Mutating a minibinder against a YgiT-type zinc finger protein

The target was a YgiT-type zinc finger domain-containing protein from Candidatus Roizmanbacteria.

Target sequence: MINTTNSPCIRCGTQRVVSKVWEEKIDDSVIINTEMVCPDPECQKKVDITNKNRLDKYAAIKLRSEQRVENRKADQKARKAKKSPNS

Starting binder sequence: SSRPVFISEVKNPKFRMYIEAEADGGGITIRATVIPLGDLTEDDREKMKRLARILIDKLYERVMKALQ

In silico complex, binder last:
């Protein structure tokens, strides 16, 4: 069992606090969901900066990946178009 | 504002499952713990795997939304 009252922030060690608890049901299982937040605003500022940089990096990577998929589709189509359906 | 940690606890007669997701300075960390409460059949294991995937996807989306 994970102890939600012992959830220190991995950057500053400050104990996170429970912000929200709610239940949901998925199939026959009851799920208890908990949101915990770090109360230290100085720690939060550092995390925000790092996460922003990571999100910008992932957006650029995703754009490149989408272009690569489109290039593969064009190559597949060109190869198929040169093939006779009855050969 | 604070970066949240999202935790999902599954209470089930055959197993308990705890999945934790958080954003940190280097990325998003997801930790999953499963504790069998008895012998699990193959059908139980498949149900457990499906549930874990659903919760991991939900928790990942929650963390991503909280980063905005």
């Amino acid at each position: 069992m994970i102890n939600t009252t012992n959830s220190p922030c991995i950057r500053c060690g400050t104990q996170r606090v429970v912000s929200k608890v709610w239940e949901e049901k998925i199939d026959d299982s009851v799920i208890i969901n908990t949101e915990m937040v770090c109360p230290d605003p100085e720690c939060q500022k550092k995390v925000d900066i790092t996460n922003k940089n990571r999100l910008d990096k992932y957006a650029a990577i995703k754009l490149r990946s989408e272009q690569r998929v489109e290039n593969r589709k064009a190559d597949q189509k060109a190869r198929k178009a040169k093939k006779s359906p009855n050969s | 504002s604070s970066r949240p940690v999202f935790i999902s606890e599954v209470k089930n007669p055959k197993f308990r499952m705890y999945i934790e997701a958080e954003a940190d300075g280097g990325g998003i960390t997801i930790r999953a713990t499963v504790i069998p409460l008895g012998d699990l059949t193959e059908d139980d294991r498949e149900k457990m795997k499906r549930l874990a995937r659903i919760l991991i996807d939900k928790l990942y989306e929650r963390v991503m939304k909280a980063l905005q």

However plausible, the structures and binding effects described here were computed, not measured.

The first candidate was E9→S/K11→H, in the binder's first strand. E9 and K11 made backbone hydrogen bonds to target I32 and V30, respectively, and K11 also lay against I32. Placed in the starting design, the mutations left predicted binding about where it was. These contacts survived, probably because strand pairing depends on the main chain. The starting design remained the incumbent, the best so far.

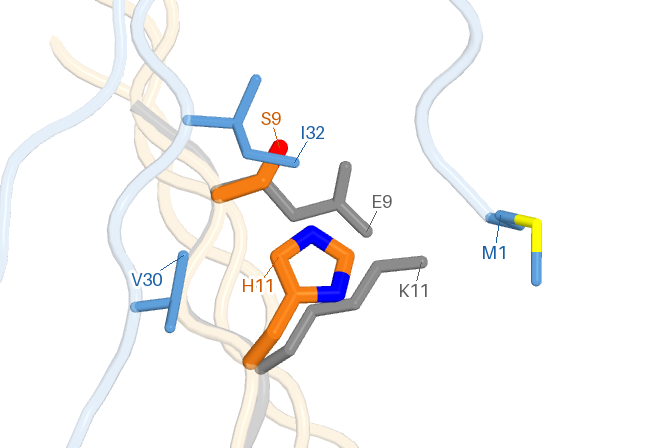
E9→S/K11→H near target M1, V30 and I32, with old side chains gray, new ones orange and target residues blue. In every panel, a dashed line is a polar contact in that particular model; some don't hold up in repeat predictions, and the text doesn't count them.

L51→Y/R62→Y altered the binder's helix. L51 touched target I26 and I31, while R62 met target W22, salt-bridged to E24 and hydrogen-bonded to N33. The computed call was no real difference, and the incumbent stayed. Y51 exchanged I31 for target D27 and S29, and Y62 kept only W22. A new salt bridge from binder K58 to E24 may have compensated.

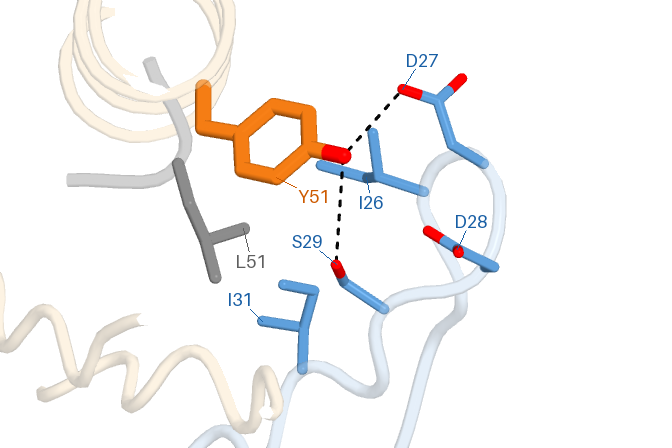
L51→Y near target I26, D27, D28, S29 and I31.

Next came P4→F/V5→D/L55→M. Binder P4 touched target E35, V5 touched target R16 and paired with the M36 backbone, and L55 touched target I31. This form was predicted to perform worse than the incumbent. It could not be placed reliably on the target, so the cause remained unclear.

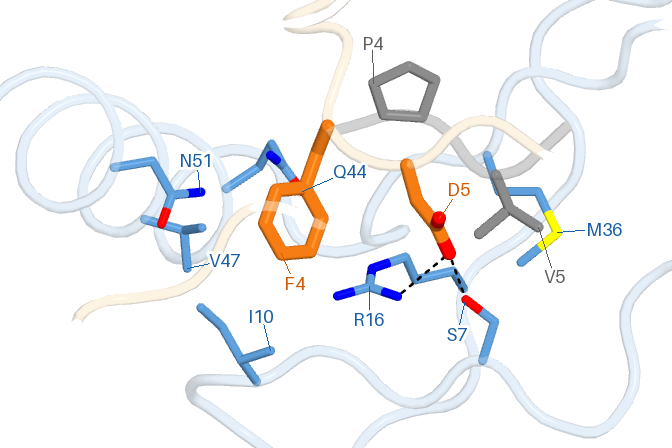
V5→D and P4→F, with target residues including R16, M36 and Q44.

In S2→H/E9→L, the binder's loop serine had grazed target V37 and Q44, and the glutamate had paired with the I32 backbone. Predicted affinity stayed about the same, and neither mutation was kept. L9 retained the pairing and reached target I2, but binder I54 lost target I26, perhaps an even trade of hydrophobic contacts.

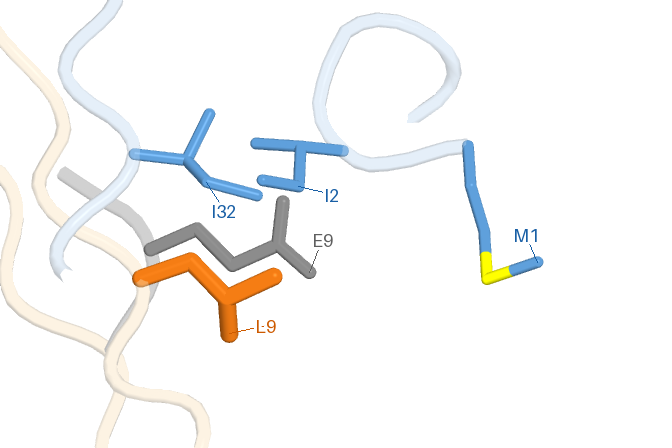
E9→L near target M1, I2 and I32.

F6→M/R50→N/L51→F replaced a ring lying against target E35, an arginine salt-bridged to target D27 and a leucine touching target I26 and I31. Modelling indicated a greatly weakened interface. No dependable binding arrangement emerged. Disturbing strand and helix contacts together may have been too costly, but no single mutation could be blamed.

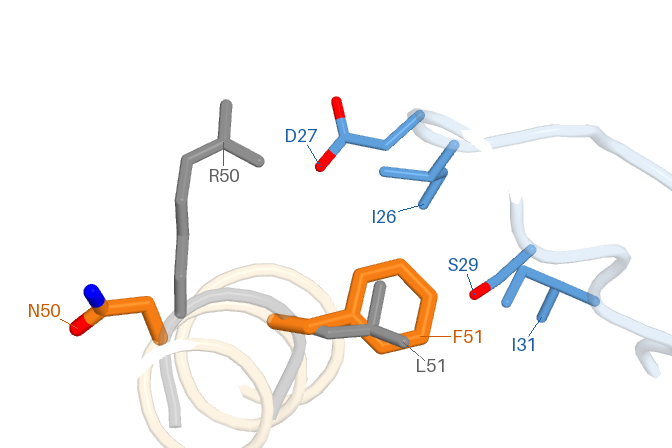
L51→F and R50→N overlaid on the incumbent's pose, near target I26, D27, S29 and I31.

R3→S/V5→R/Y18→R followed. Binder R3 contacted target Q44 and V47 and salt-bridged to D48. V5 met target R16 and M36, and Y18, in the second strand, touched target I2. The variant was expected to leave the binder better able to bind, and it became the incumbent. S3 made a backbone hydrogen bond with R16, R5 added a hydrogen bond to target S7, and R18 had no lasting contact. Binder K58 gained a salt bridge to target E24, while binder N12 lost its bond to target S29. The new polar contacts may have outweighed both the losses and the repulsion between R5 and R16.

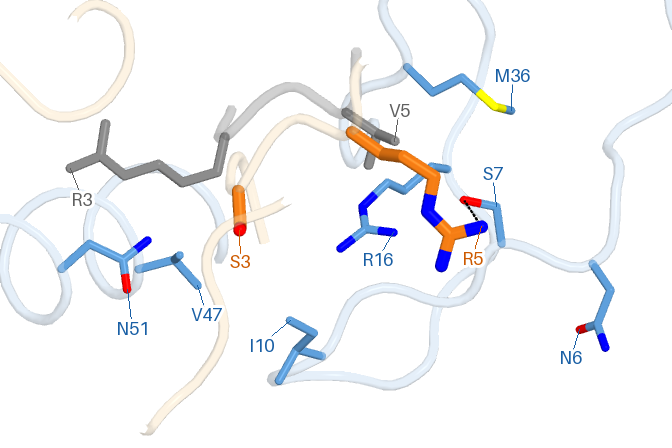
R3→S and V5→R, with target residues including S7, R16 and M36.

G25→E/L67→Q changed a loop glycine whose backbone bonded to target R54 and a helix leucine touching target N51 and L55. Introduced into the incumbent, the pair left predicted binding essentially unchanged and was not kept. E25 formed a salt bridge with target R11, possibly offset because Q67 only skimmed the target helix and binder L51 lost target I31.

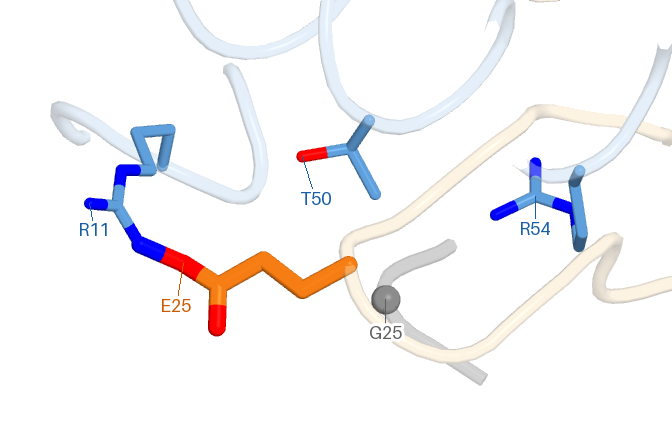
G25→E near target R11, T50 and R54.

In E9→A/A23→P, the glutamate had paired with the backbone of target I32, and the second-strand alanine had brushed target I10 and N51. The computed call was far better, making this candidate the incumbent. A9 kept the pairing, P23 settled against N51, and the binder shifted. Its R5 left target S7 and the like-charged R16 to form salt bridges with target E35 and D48, while the binder's P4 backbone bonded to R16. Better charge matching plausibly explained the gain, though neither mutation was tested alone.

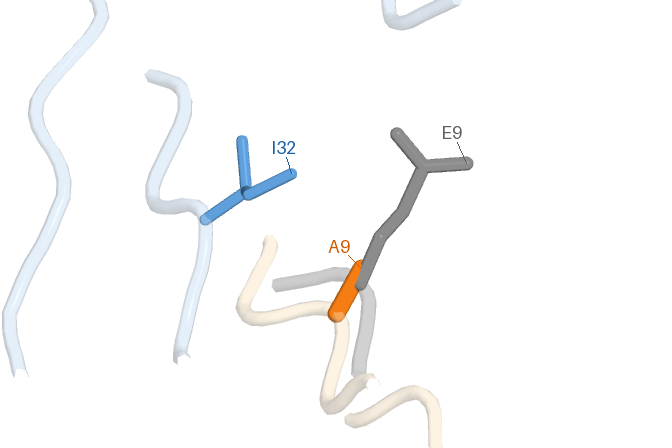
E9→A beside target I32.

The next candidate was K11→I/K58→R/L67→Q. Binder K11 paired with target V30, K58 lightly touched target E24 and I26, and L67 rested against target D48 and N51. This form was predicted to perform far worse than the incumbent. I11 gained target I32 and R58 bridged to E24, while Q67 kept only N51. The binder also moved, returning R5 to target R16 without its salt bridges, which probably outweighed the local gains.

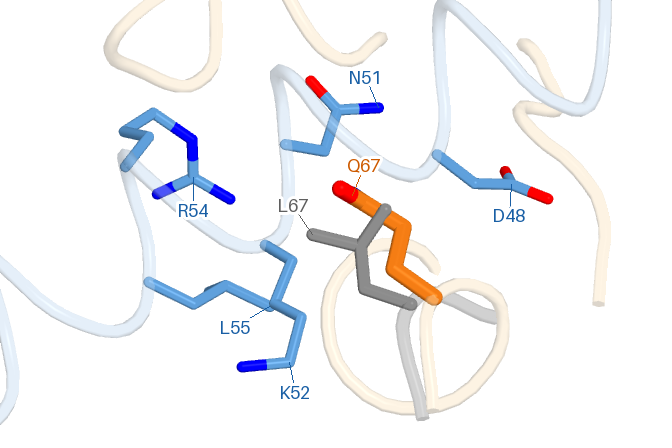
L67→Q near target D48, N51, K52, R54 and L55.

F6→M/A9→R altered the first strand, where F6 lay against target W22 and E35 and A9 paired with target I32. Predicted affinity fell steeply. No trustworthy complex was obtained, so lost aromatic packing was only a possible explanation.

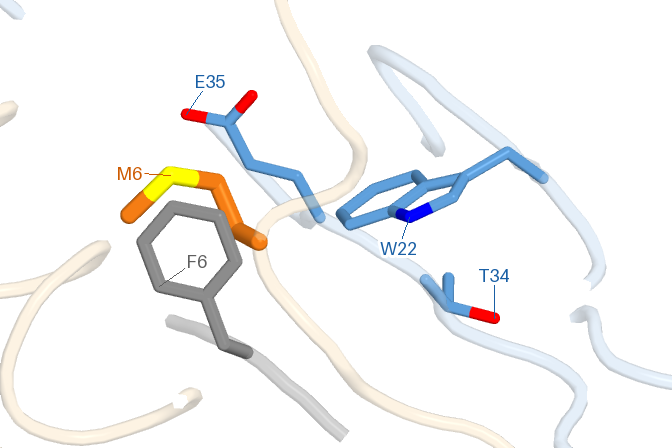
F6→M overlaid on the incumbent's pose, near target W22, T34 and E35.

P4→Q/A9→I replaced residues whose backbones bonded to target R16 and I32, respectively. The modelled interface was much weaker. Q4 hydrogen-bonded to target E35 and I9 reached target I2, but binder R5 lost its salt bridges and sat near R16. Q4 may have competed for E35, or removing proline may have loosened the loop.

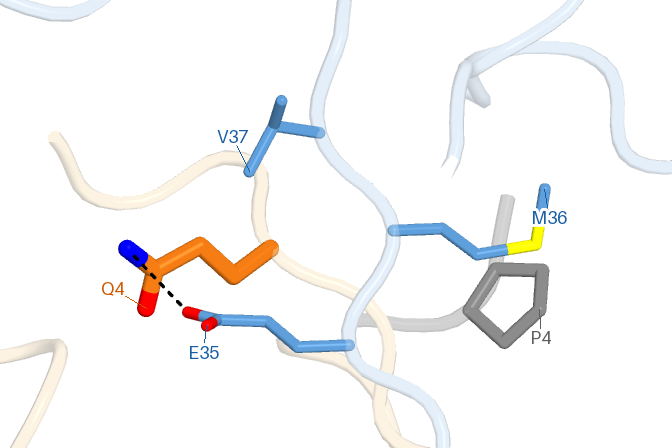
P4→Q near target E35, M36 and V37, with the incumbent overlaid on the new pose.

In A9→Q/K58→R, the alanine had paired with target I32 and the lysine had grazed target E24 and I26. The variant was expected to leave the binder far less able to bind. Q9 added target I2 and R58 bridged to E24, yet binder R5 lost its salt bridges and P4 its bond to target R16. Those contacts seemed to matter more than the additions.

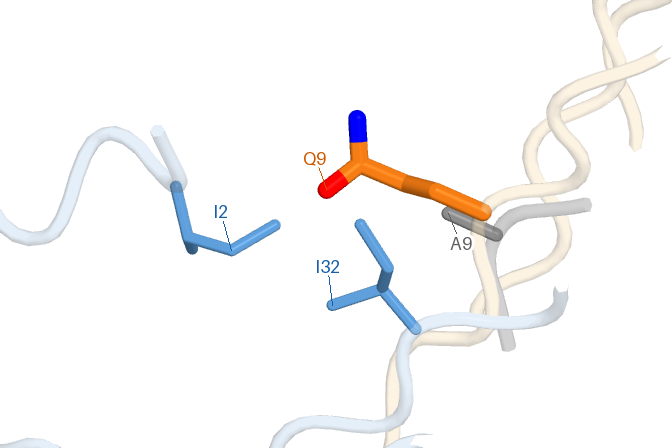
A9→Q near target I2 and I32.

R5→P/G27→V/I54→V came next. Binder R5 bridged to target E35 and D48 and contacted M36 and V37. G27, in the third strand, skimmed target L55, and I54 touched target I26. Placed in the incumbent, the mutations shifted predicted binding unfavorably. P5 kept a backbone bond to M36 but could not form salt bridges, V27 still only skimmed L55, and the shorter V54 scarcely reached I26. Binder F6 and R50 also lost target W22 and D27, respectively, so the cost was probably shared.

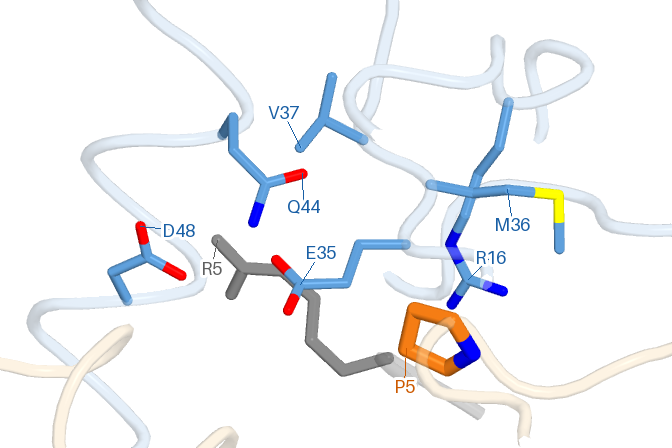
R5→P, with target residues including R16, E35, M36 and D48.

F6→Q/L51→G/L67→N changed the binder's contacts with target W22 and E35, with I26 and I31, and with D48 and N51, respectively. The computed call was far worse. The binder found no convincing placement, perhaps because hydrophobic side chains had been removed across the interface.

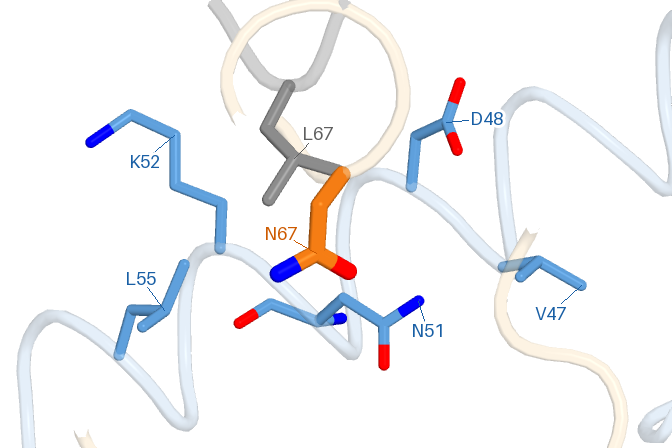
L67→N overlaid on the incumbent's pose, near target V47, D48, N51, K52 and L55.

In F6→Y/L67→Y, the phenylalanine had touched target W22 and E35, and the leucine target D48 and N51. This form was predicted to perform far worse than the incumbent. Both tyrosines kept those contacts and added hydrogen bonds, to E35 and N51 respectively, and Y67 also reached target K52 and L55. The contacts did not explain the decline.

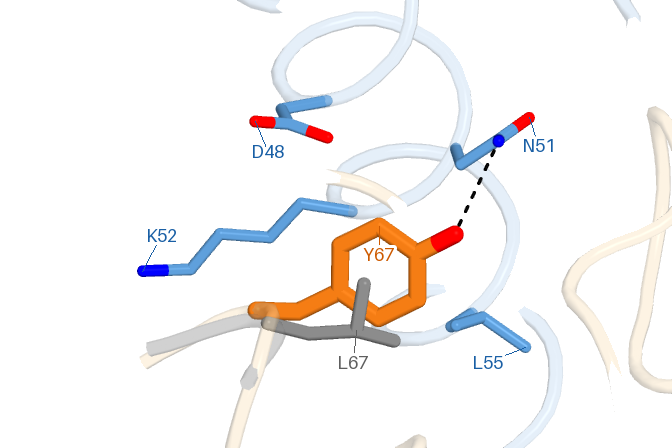
L67→Y near target D48, N51, K52 and L55.

S3→L/K11→L replaced a serine hydrogen-bonded to target R16 and a lysine paired with target V30. Predicted affinity dropped sharply. L3 reached target V47 and L11 lay against target V30 and I32, but the binder shifted, and R5 exchanged its salt bridges for a place near R16. The added hydrophobic contact apparently did not repay that loss.

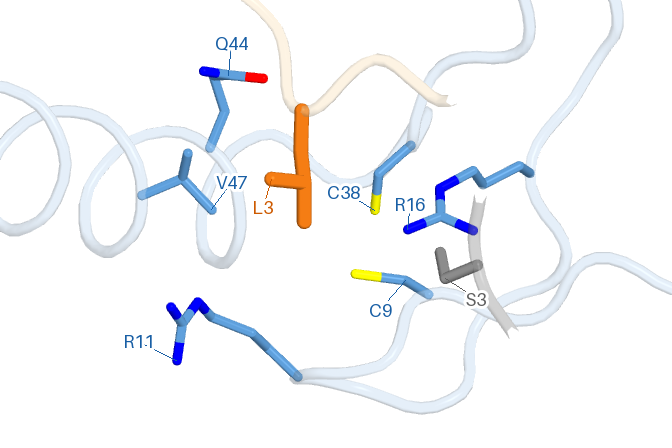
S3→L, with the incumbent overlaid on the new pose and target residues including R16, Q44 and V47.

The best design overall therefore carried R3→S/V5→R/E9→A/Y18→R/A23→P. It was predicted to bind far better than the start, with a confidently modelled interface.

Final binder sequence: SSSPRFISAVKNPKFRMRIEAEPDGGGITIRATVIPLGDLTEDDREKMKRLARILIDKLYERVMKALQ

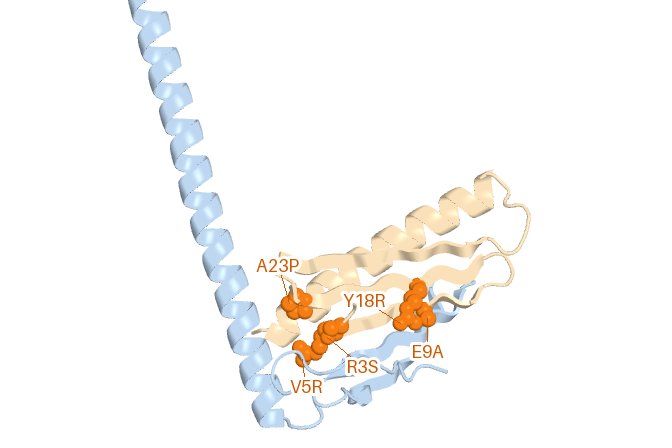
The final complex, with the target pale blue, the binder pale orange and side chains that differ from the start as orange spheres.

The predictions favored a binder whose first strand paired, through positions 5, 7, 9 and 11, with target M36, T34, I32 and V30. They favored arginine at binder position 5, placed to reach target E35 and D48, with S3 and P4 bonding to target R16. That arrangement appeared when alanine at 9 and proline at 23 arrived together. The preferred binder also kept phenylalanine at 6 against target W22, aliphatic residues at 51, 54 and 55 over target I26 and I31, and leucine at 67 against the target helix. Its R50 and R62 met target D27 and E24, although tyrosines at 51 and 62 were tolerated together in the starting design.

Because mutations always came in groups, the warnings were tentative. Every candidate that replaced binder F6 fared far worse in the predictions, as did every one that enlarged A9, although leucine there had been tolerated earlier. Above all, the predictions disfavored gaining local contacts at the expense of the binder's R5 salt bridges.